The target is a glycosyltransferase from Serratia marcescens, an enzyme of the kind that transfers sugars onto other molecules. The sequence used here may cover just one domain.

Target sequence: MAAVATPGHVYPMLAIARHLIAQGHQVRVMTGALFRERAEAAGANFVPFDAQVDFDYRHLEEHFPARAALPPGNAQMALALKDFFAAPIPLLDRQLRAAIAAEKTDLLMVENCFYGVLPLLQSAERPPVFGIGVTPLSYSSRDAIFYGPRIPPALLPKALTREQLVDEETRVLLDEVQQSFDTALVQAGGRALDRPFTDALIGGCERFLQLATTALEYERDLPSGVRFVGPLRSGCLP

The site is mostly helical, with some adjoining loops, and mixes charged, polar and nonpolar side chains. The binder is a nanobody, whose three variable loops are called CDR1, CDR2 and CDR3.

Starting nanobody: QVQLQESGGGLVQAGGSLRLSCAASGNIFSINSMGWYRQAPGKEREFVAAITSNGRAYYADSVKGRFTISRDNAKNTVYLQMNSLKPEDTAVYYCASNIRLYWGQGTQVTVSS

Structure prediction before any mutation:
């Protein structure tokens, strides 16, 4: 299992790990060093993130000072997506591949913000990957609005695309974020994405299990491997 | 470990210019954002500028239009071009990675009136 080093991403994954261990499975958990004791108390073997990509979520402003200096908004979010999610990909990919090579791996489980899995998803030879949606689902269907303005449902035209709902400044920021993901993937020995980075994770898994209170509401517009089991995504960072 | 080395500080008269350089080690910095920060005597360290791997720059309001951040990824180097310097710009300037708390040792900039 692999998760971004925050409670909101780690704890749901550890709940799944406890169940799998109770069924007799051996589970390895890769996440931040802060979560070692909780992972081991669940019965899992712990694999810490490399110190170069690890952080203490209680002190984010010390780890990401330029992000902390920006006002809340799309520019701050775009900077976080570049530095927090895209930049670590080459090192996280090396750690994942090393862990898979060190022991027989029947299944890899990742939560929906662990973009370190993206190079592995592009590989022909890999274990099956299950994605776990621990935040609201964000996918490029016409029913999903990501980083767009909030429009009352009565005013939302049925013919509008997601691109038509997002202003040019936000679109430029998202294109730059996508470029950062593409650059990180190429640096990891993969290839540039042919789809948005969020869609690449969700659609690239053998199965994607969304933690939601209402199941199946997005099933028609989603890849065949996506299933709702929990709440919708609200964002990648705490 | 990442190592950061600042250079290019010195004494300059108000209205003058300086160019700071920060040489970085390590491959992960080619895709990381880099930043400049400063600390005046008796004040907290403050943000000056940051540049992303794809070249988008961010500036503190106090330096917008006067300072320009740039990077040369082939040389693993980040630059701060400081124009129209004011006495208020007097500080120790630090280069840092925006992912981790890797800081250089700093370079002194002194702007005389």

Residues are numbered sequentially along each chain, not by an antibody scheme. Every structure below, and every gain, loss or tie, is computed rather than measured. Each trial modifies the best design so far.

## Trial 1: R56→S

The binder's R56, in CDR2, forms a salt bridge with the target's E176 and rests against L173, close to the like charge of K82. With R56→S, recognition of the target is predicted to deteriorate sharply. No reliable bound structure emerges, but serine is probably too short to reach those neighbors, and it has no charge to offer E176. Arginine stays.

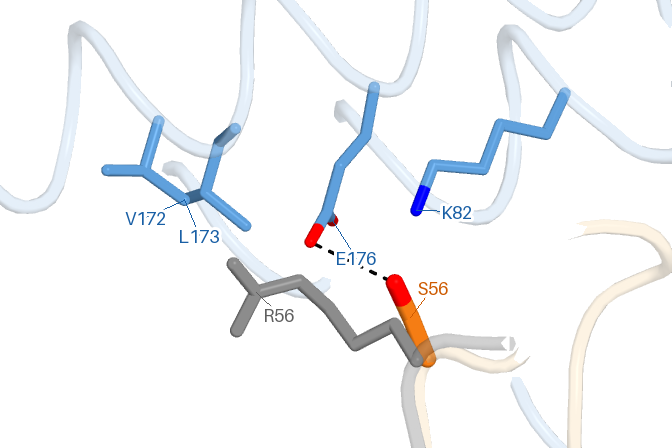
R56→S beside target residues K82, L173 and E176, with the old side chain in gray, the new one in orange and the target's residues in blue. Each close-up shows one of several predicted models, with close polar atoms joined by dashes; the text counts only contacts that most of the models share.

## Trial 2: Y58→H

Also in CDR2, Y58 lies against the target's L70. The Y58→H variant ties with the best design so far on predicted affinity. Histidine keeps the L70 contact, suggesting that either ring can cover this leucine, and the binder's N98 picks up a hydrogen bond to the target's D83. The substitution is not kept.

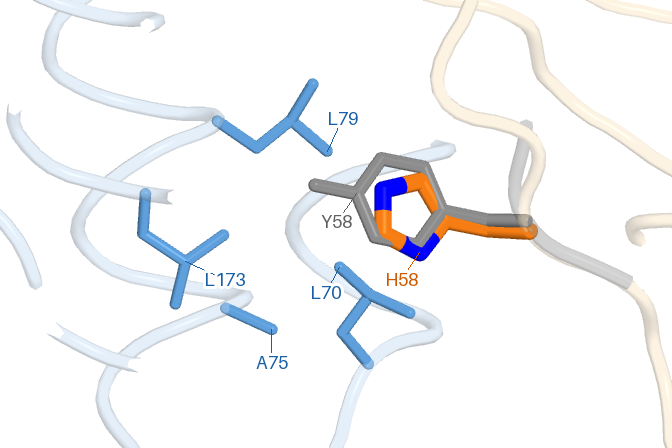
Y58→H with target residues L70, A75, L79 and L173.

## Trial 3: N54→D + R56→N

The binder's N54 hydrogen-bonds to the target's K82, Q179 and S180, while its CDR2 neighbor R56 pairs with the target's E176. The computed effect of N54→D + R56→N on binding is unfavorable. The variant cannot be placed with confidence, though removing a positive charge and adding a negative one near E176 plausibly creates repulsion. Neither substitution can be blamed alone, and both are dropped.

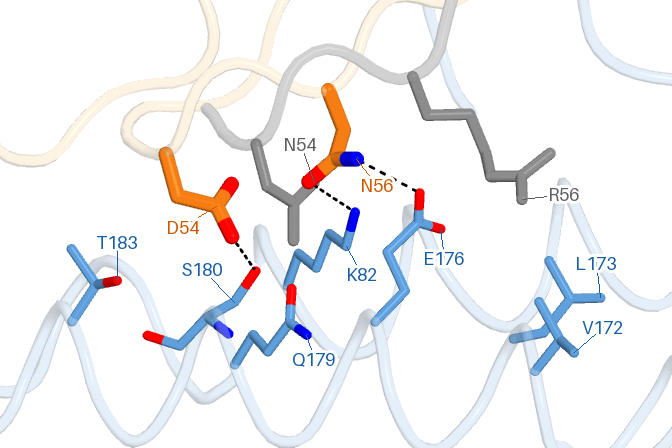
N54→D + R56→N among target residues K82, E176, Q179 and S180.

## Trial 4: R100→H

In CDR3, R100 touches Q52 in a target loop and hydrogen-bonds to that loop's backbone at A51 and D54. If the binder undergoes R100→H, the complex is expected to form less readily. The new geometry is uncertain, but histidine probably lacks the reach to donate the same hydrogen bonds. R100 remains.

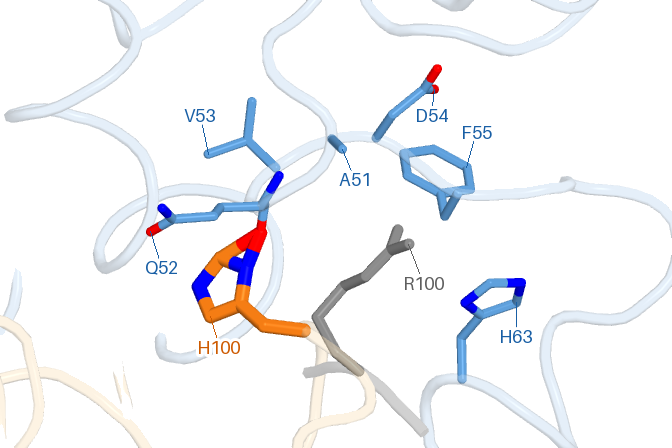
R100→H next to target residues A51, Q52 and D54.

## Trial 5: I99→R

The binder's I99, also in CDR3, sits against the target's D83. Should I99→R be made, recognition is predicted to continue essentially unaltered. The new arginine hydrogen-bonds to the target's backbone at V53 and D83, contacts V53 and F64, and makes a backbone-to-backbone bond with H63. The binder's N98 also bonds to D83, but R100 loses its hold on the target's A51, Q52 and D54. Gains and losses seem to cancel, and isoleucine stays.

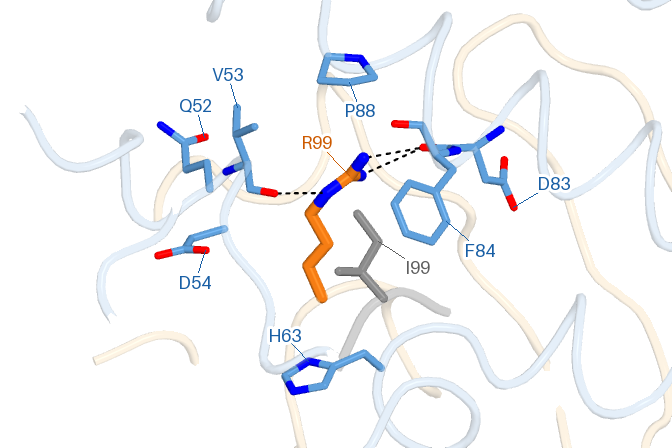
I99→R near target residues V53, H63 and D83, with the old binder laid onto the new pose.

## Trial 6: S33→T

S33, in CDR1, hydrogen-bonds to the target's D83 through both side chain and backbone. Against the best design so far, S33→T wins on predicted affinity. Threonine keeps the side-chain bond, though not the backbone one, and adds contact with the target's L79. Its extra methyl group likely supplies nonpolar packing while the hydroxyl still serves the aspartate.

Elsewhere, the binder's N98 bonds to D83 and its Y102 meets the target's Q52, while R56 packs less closely against E176 but keeps the salt bridge. T33 is carried forward.

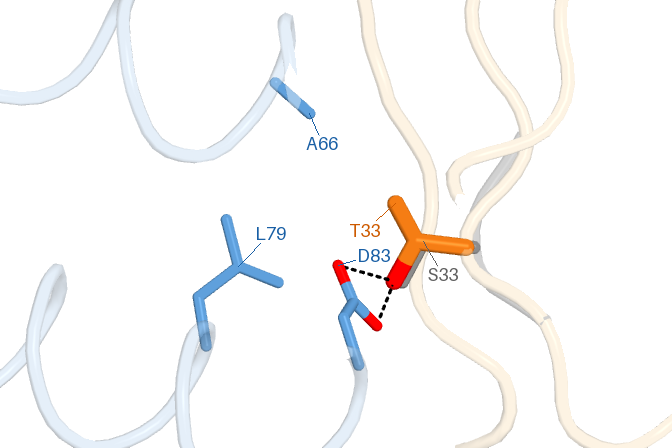
S33→T with target residues A66, L79 and D83.

## Trial 7: T33→Y

The next substitution puts tyrosine in place of the binder's T33, which touches the target's L79 and bonds to D83. The modelled effect on binding is strongly unfavorable. No convincing arrangement of the complex is found, perhaps because the large ring cannot fit a space that suits threonine. T33 stays.

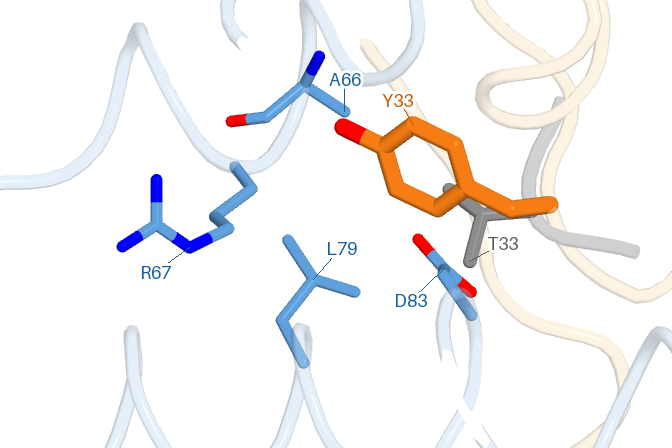
T33→Y laid onto the earlier design's pose, near target residues A66, R67, L79 and D83.

## Trial 8: I31→A

In CDR1, I31 now nestles against the target's A87, P90, T183 and Q187. After I31→A, the complex is predicted to form less readily. Alanine touches the target's A87 and A184 but gives up P90, T183 and Q187. A lone methyl group probably leaves too much of this largely nonpolar patch uncovered, and the substitution is discarded.

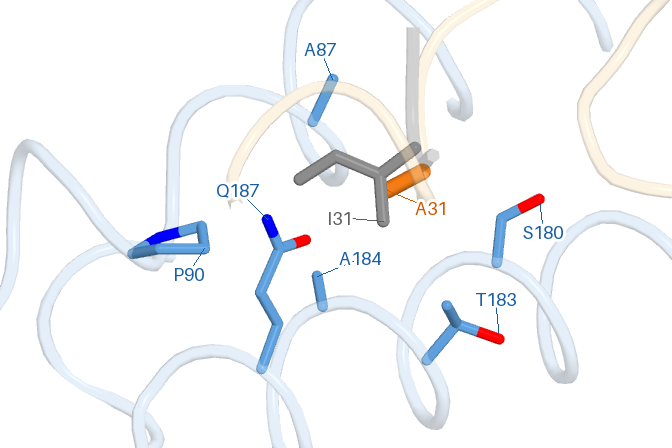
I31→A facing target residues A87, P90, T183, A184 and Q187.

## Trial 9: N54→S + R100→N

This pair changes two binder loops: N54 bonds to the target's K82, Q179 and S180, and R100 to the target's backbone at A51. With N54→S + R100→N, predicted recognition deteriorates severely. There is no trustworthy structure to inspect. Both side chains are shorter and may fall short of their partners, but their shares of the loss cannot be separated. Neither is kept.

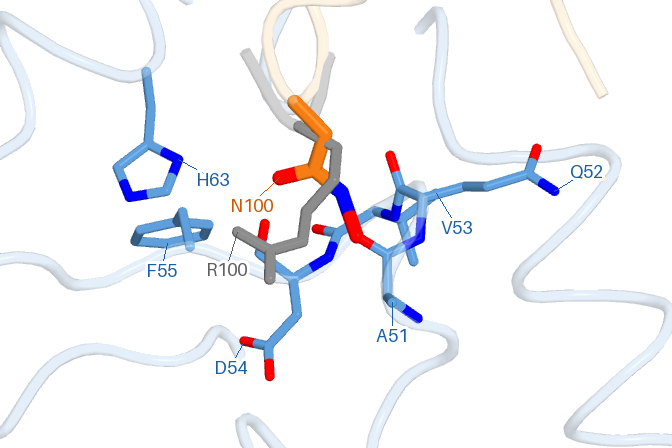
R100→N beside target residues A51, Q52 and D54.

## Trial 10: T52→E + N54→T

In CDR2, T52 leans on the target's K82, and N54 bonds to that lysine as well as to Q179 and S180. The T52→E + N54→T variant loses to the best design so far on computed affinity. The glutamate forms a salt bridge with K82 and touches L79, but it also sits near the target's negative E176. Threonine makes none of asparagine's hydrogen bonds and only grazes E176.

The binder's I31 and R56 also lose contact with the target's Q187 and L173, respectively. A new salt bridge apparently cannot pay for all this, and the pair is set aside.

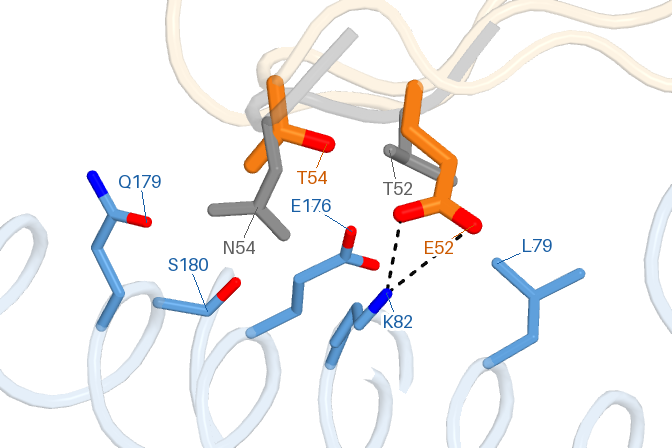
T52→E + N54→T among target residues L79, K82, E176, Q179 and S180.

## Trial 11: R56→Y + Y58→A

The binder's R56 pairs with the target's E176 and touches L173, while its Y58 covers the target's L70. The predicted effect of R56→Y + Y58→A on binding is highly unfavorable. With no dependable model of the complex, the reason is an inference: tyrosine cannot form the salt bridge, and alanine offers little to the leucine. Either or both could matter, and both original residues stay.

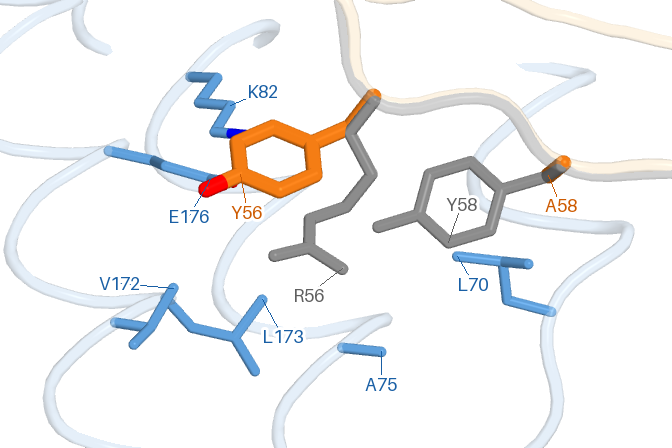
R56→Y + Y58→A laid onto the earlier design's pose, with target residues L70, K82, L173 and E176.

## Trial 12: I31→L

Here the binder's I31, which contacts the target's A87, P90, T183 and Q187, becomes its isomer leucine. The complex is expected to form more readily. Leucine retains all those partners and adds A184. Branching farther from the backbone seems to spread the same bulk over more of the patch, which fits the loss seen with alanine.

Other binder residues adjust too. T33 regains its backbone bond to the target's D83, and N98 and W103 meet the target's F64 and P65, respectively. Meanwhile, I99 leaves the target's A87 and L101 leaves P65. L31 is carried forward.

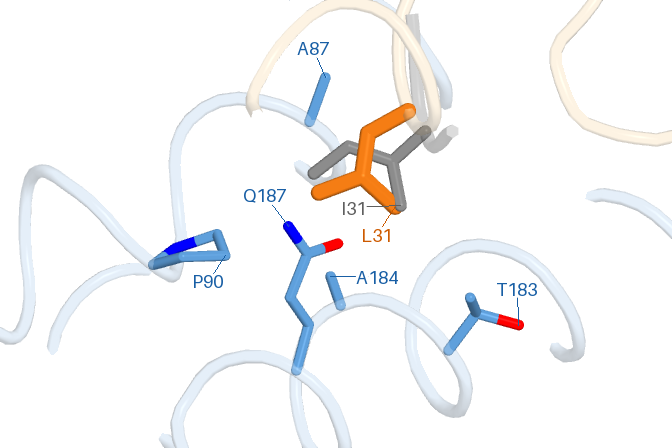
I31→L against target residues A87, P90, T183, A184 and Q187.

## Trial 13: Y102→H

At the end of CDR3, Y102 now only brushes the target's A51 and Q52. With Y102→H, recognition is predicted to stay about the same. Histidine makes no persistent contact with the target, and there was probably little to lose. Tyrosine is retained.

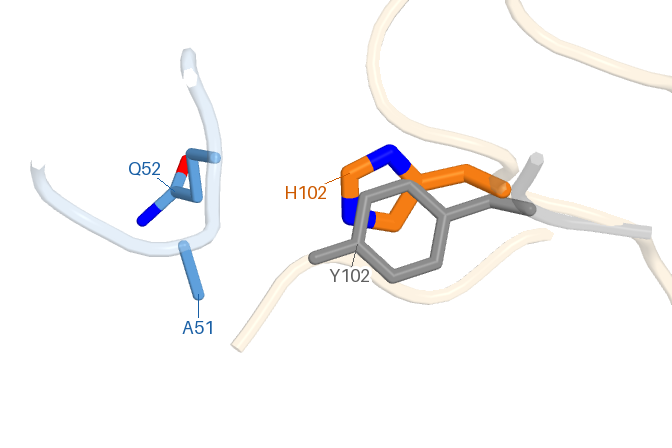
Y102→H near target residues A51 and Q52.

## Trial 14: Y102→F

Y102→F removes the hydroxyl from the same binder tyrosine, at the fringe of the target's A51 and Q52. The variant ties with the best design so far on modelled affinity. Phenylalanine also finds no lasting partner, which suggests that this position contributes little. Y102 stays again.

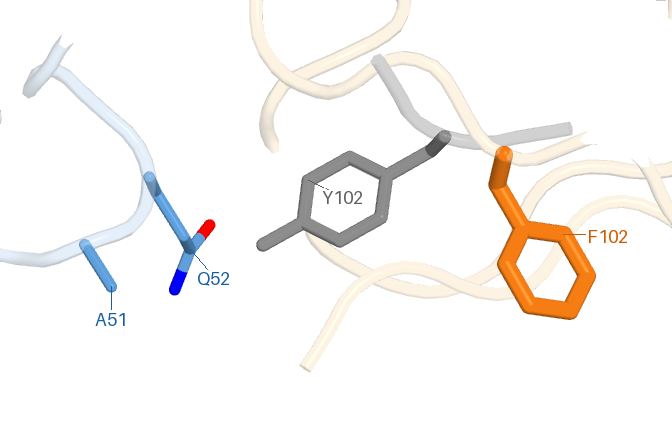
Y102→F near target residues A51 and Q52.

## Trial 15: I99→P + L101→R

In the current CDR3, I99 touches the target's Q52 and L101 touches the target's E62. The computed effect of I99→P + L101→R on binding is favorable. Proline settles against the target's F64, and the new arginine hydrogen-bonds to the target's backbone at A51 and D54, the job R100 originally did. The binder's R100 now engages the target's H63 and the backbone of E62, while its W103 loses contact with P65.

In trial 5, an added arginine left R100 without its old partners; here both arginines have work to do. Proline may help by stiffening the loop, but neither substitution is tested alone, so the credit belongs to the pair. Both are carried forward.

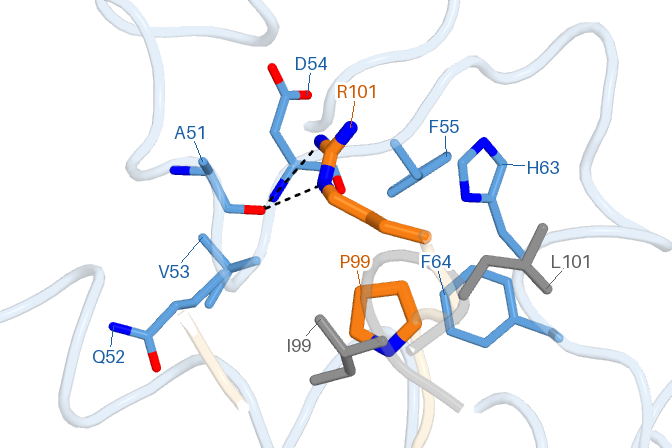
I99→P + L101→R with target residues A51, Q52, D54, H63 and F64.

## Trial 16: T33→G

T33→G strips the side chain from the binder residue that touches the target's L79 and bonds to D83. The complex is predicted to form far less readily. Only the backbone bond to D83 survives at this position. The binder's N54 also loses the target's E176 and Q179, although its R101 gains contact with A51. The missing hydroxyl and methyl likely explain much of the drop, perhaps along with a floppier loop. Threonine stays.

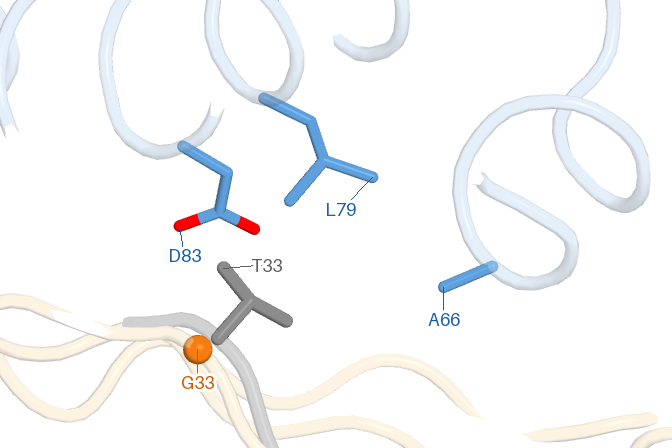
T33→G with target residues A66, L79 and D83.

## Trial 17: T33→E

T33→E puts a longer, acidic side chain where the binder's threonine meets the target's L79 and D83. Against the best design so far, it loses heavily on predicted affinity. Its binding geometry is unresolved, but glutamate would plausibly crowd the space and repel D83. The substitution is rejected.

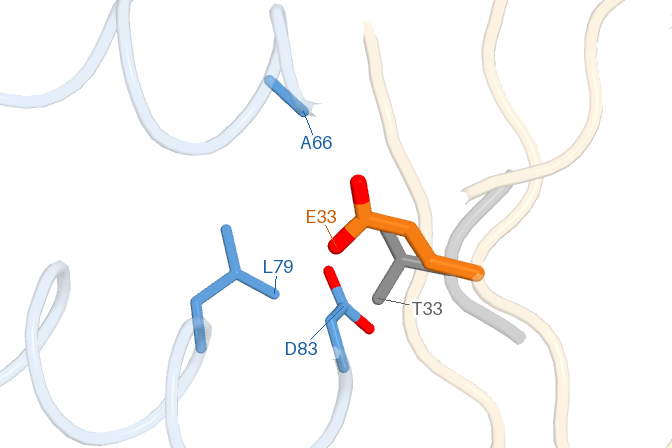
T33→E with target residues A66, L79 and D83.

## What this target wants

The best design overall carries I31→L + S33→T + I99→P + L101→R. It is predicted to bind far better than the starting nanobody, with moderate confidence in the modelled interface.

Final nanobody: QVQLQESGGGLVQAGGSLRLSCAASGNIFSLNTMGWYRQAPGKEREFVAAITSNGRAYYADSVKGRFTISRDNAKNTVYLQMNSLKPEDTAVYYCASNPRRYWGQGTQVTVSS

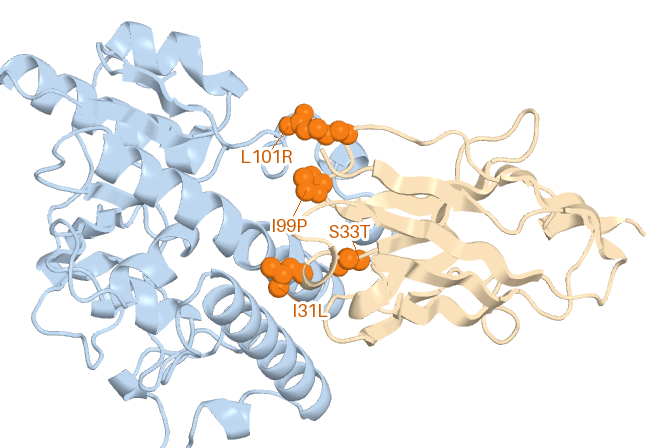
The whole final complex, with the target in pale blue, the binder in pale orange and the side chains that differ from the start as orange spheres.

In CDR1, the predictions favor a sizeable aliphatic side chain at position 31, with leucine the best of those tried, to cover the target's patch around A87, P90 and A184. At position 33 they favor threonine, which is compact and offers a hydroxyl to the target's D83 and a methyl to L79. Serine does less well, and glycine, tyrosine and glutamate do far worse.

In CDR2, they favor keeping N54 for its hydrogen bonds to the target's K82, Q179 and S180, although it is only ever changed alongside another residue. Position 56 appears to need a long, positive side chain for the target's E176. At position 58, either tyrosine or histidine serves to cover the target's L70.

In CDR3, they favor P99 together with R100 and R101, placing proline against the target's F64 and long hydrogen-bond donors at its backbone around A51, D54 and E62. Binder position 102 accepts each ring tried.

The predictions argue against shortening the side chains that reach polar partners, and against adding acidic residues near the target's D83 or, less certainly, E176. They also give little reward for new contacts that come at the cost of a neighbor's existing ones, unless that neighbor finds other partners.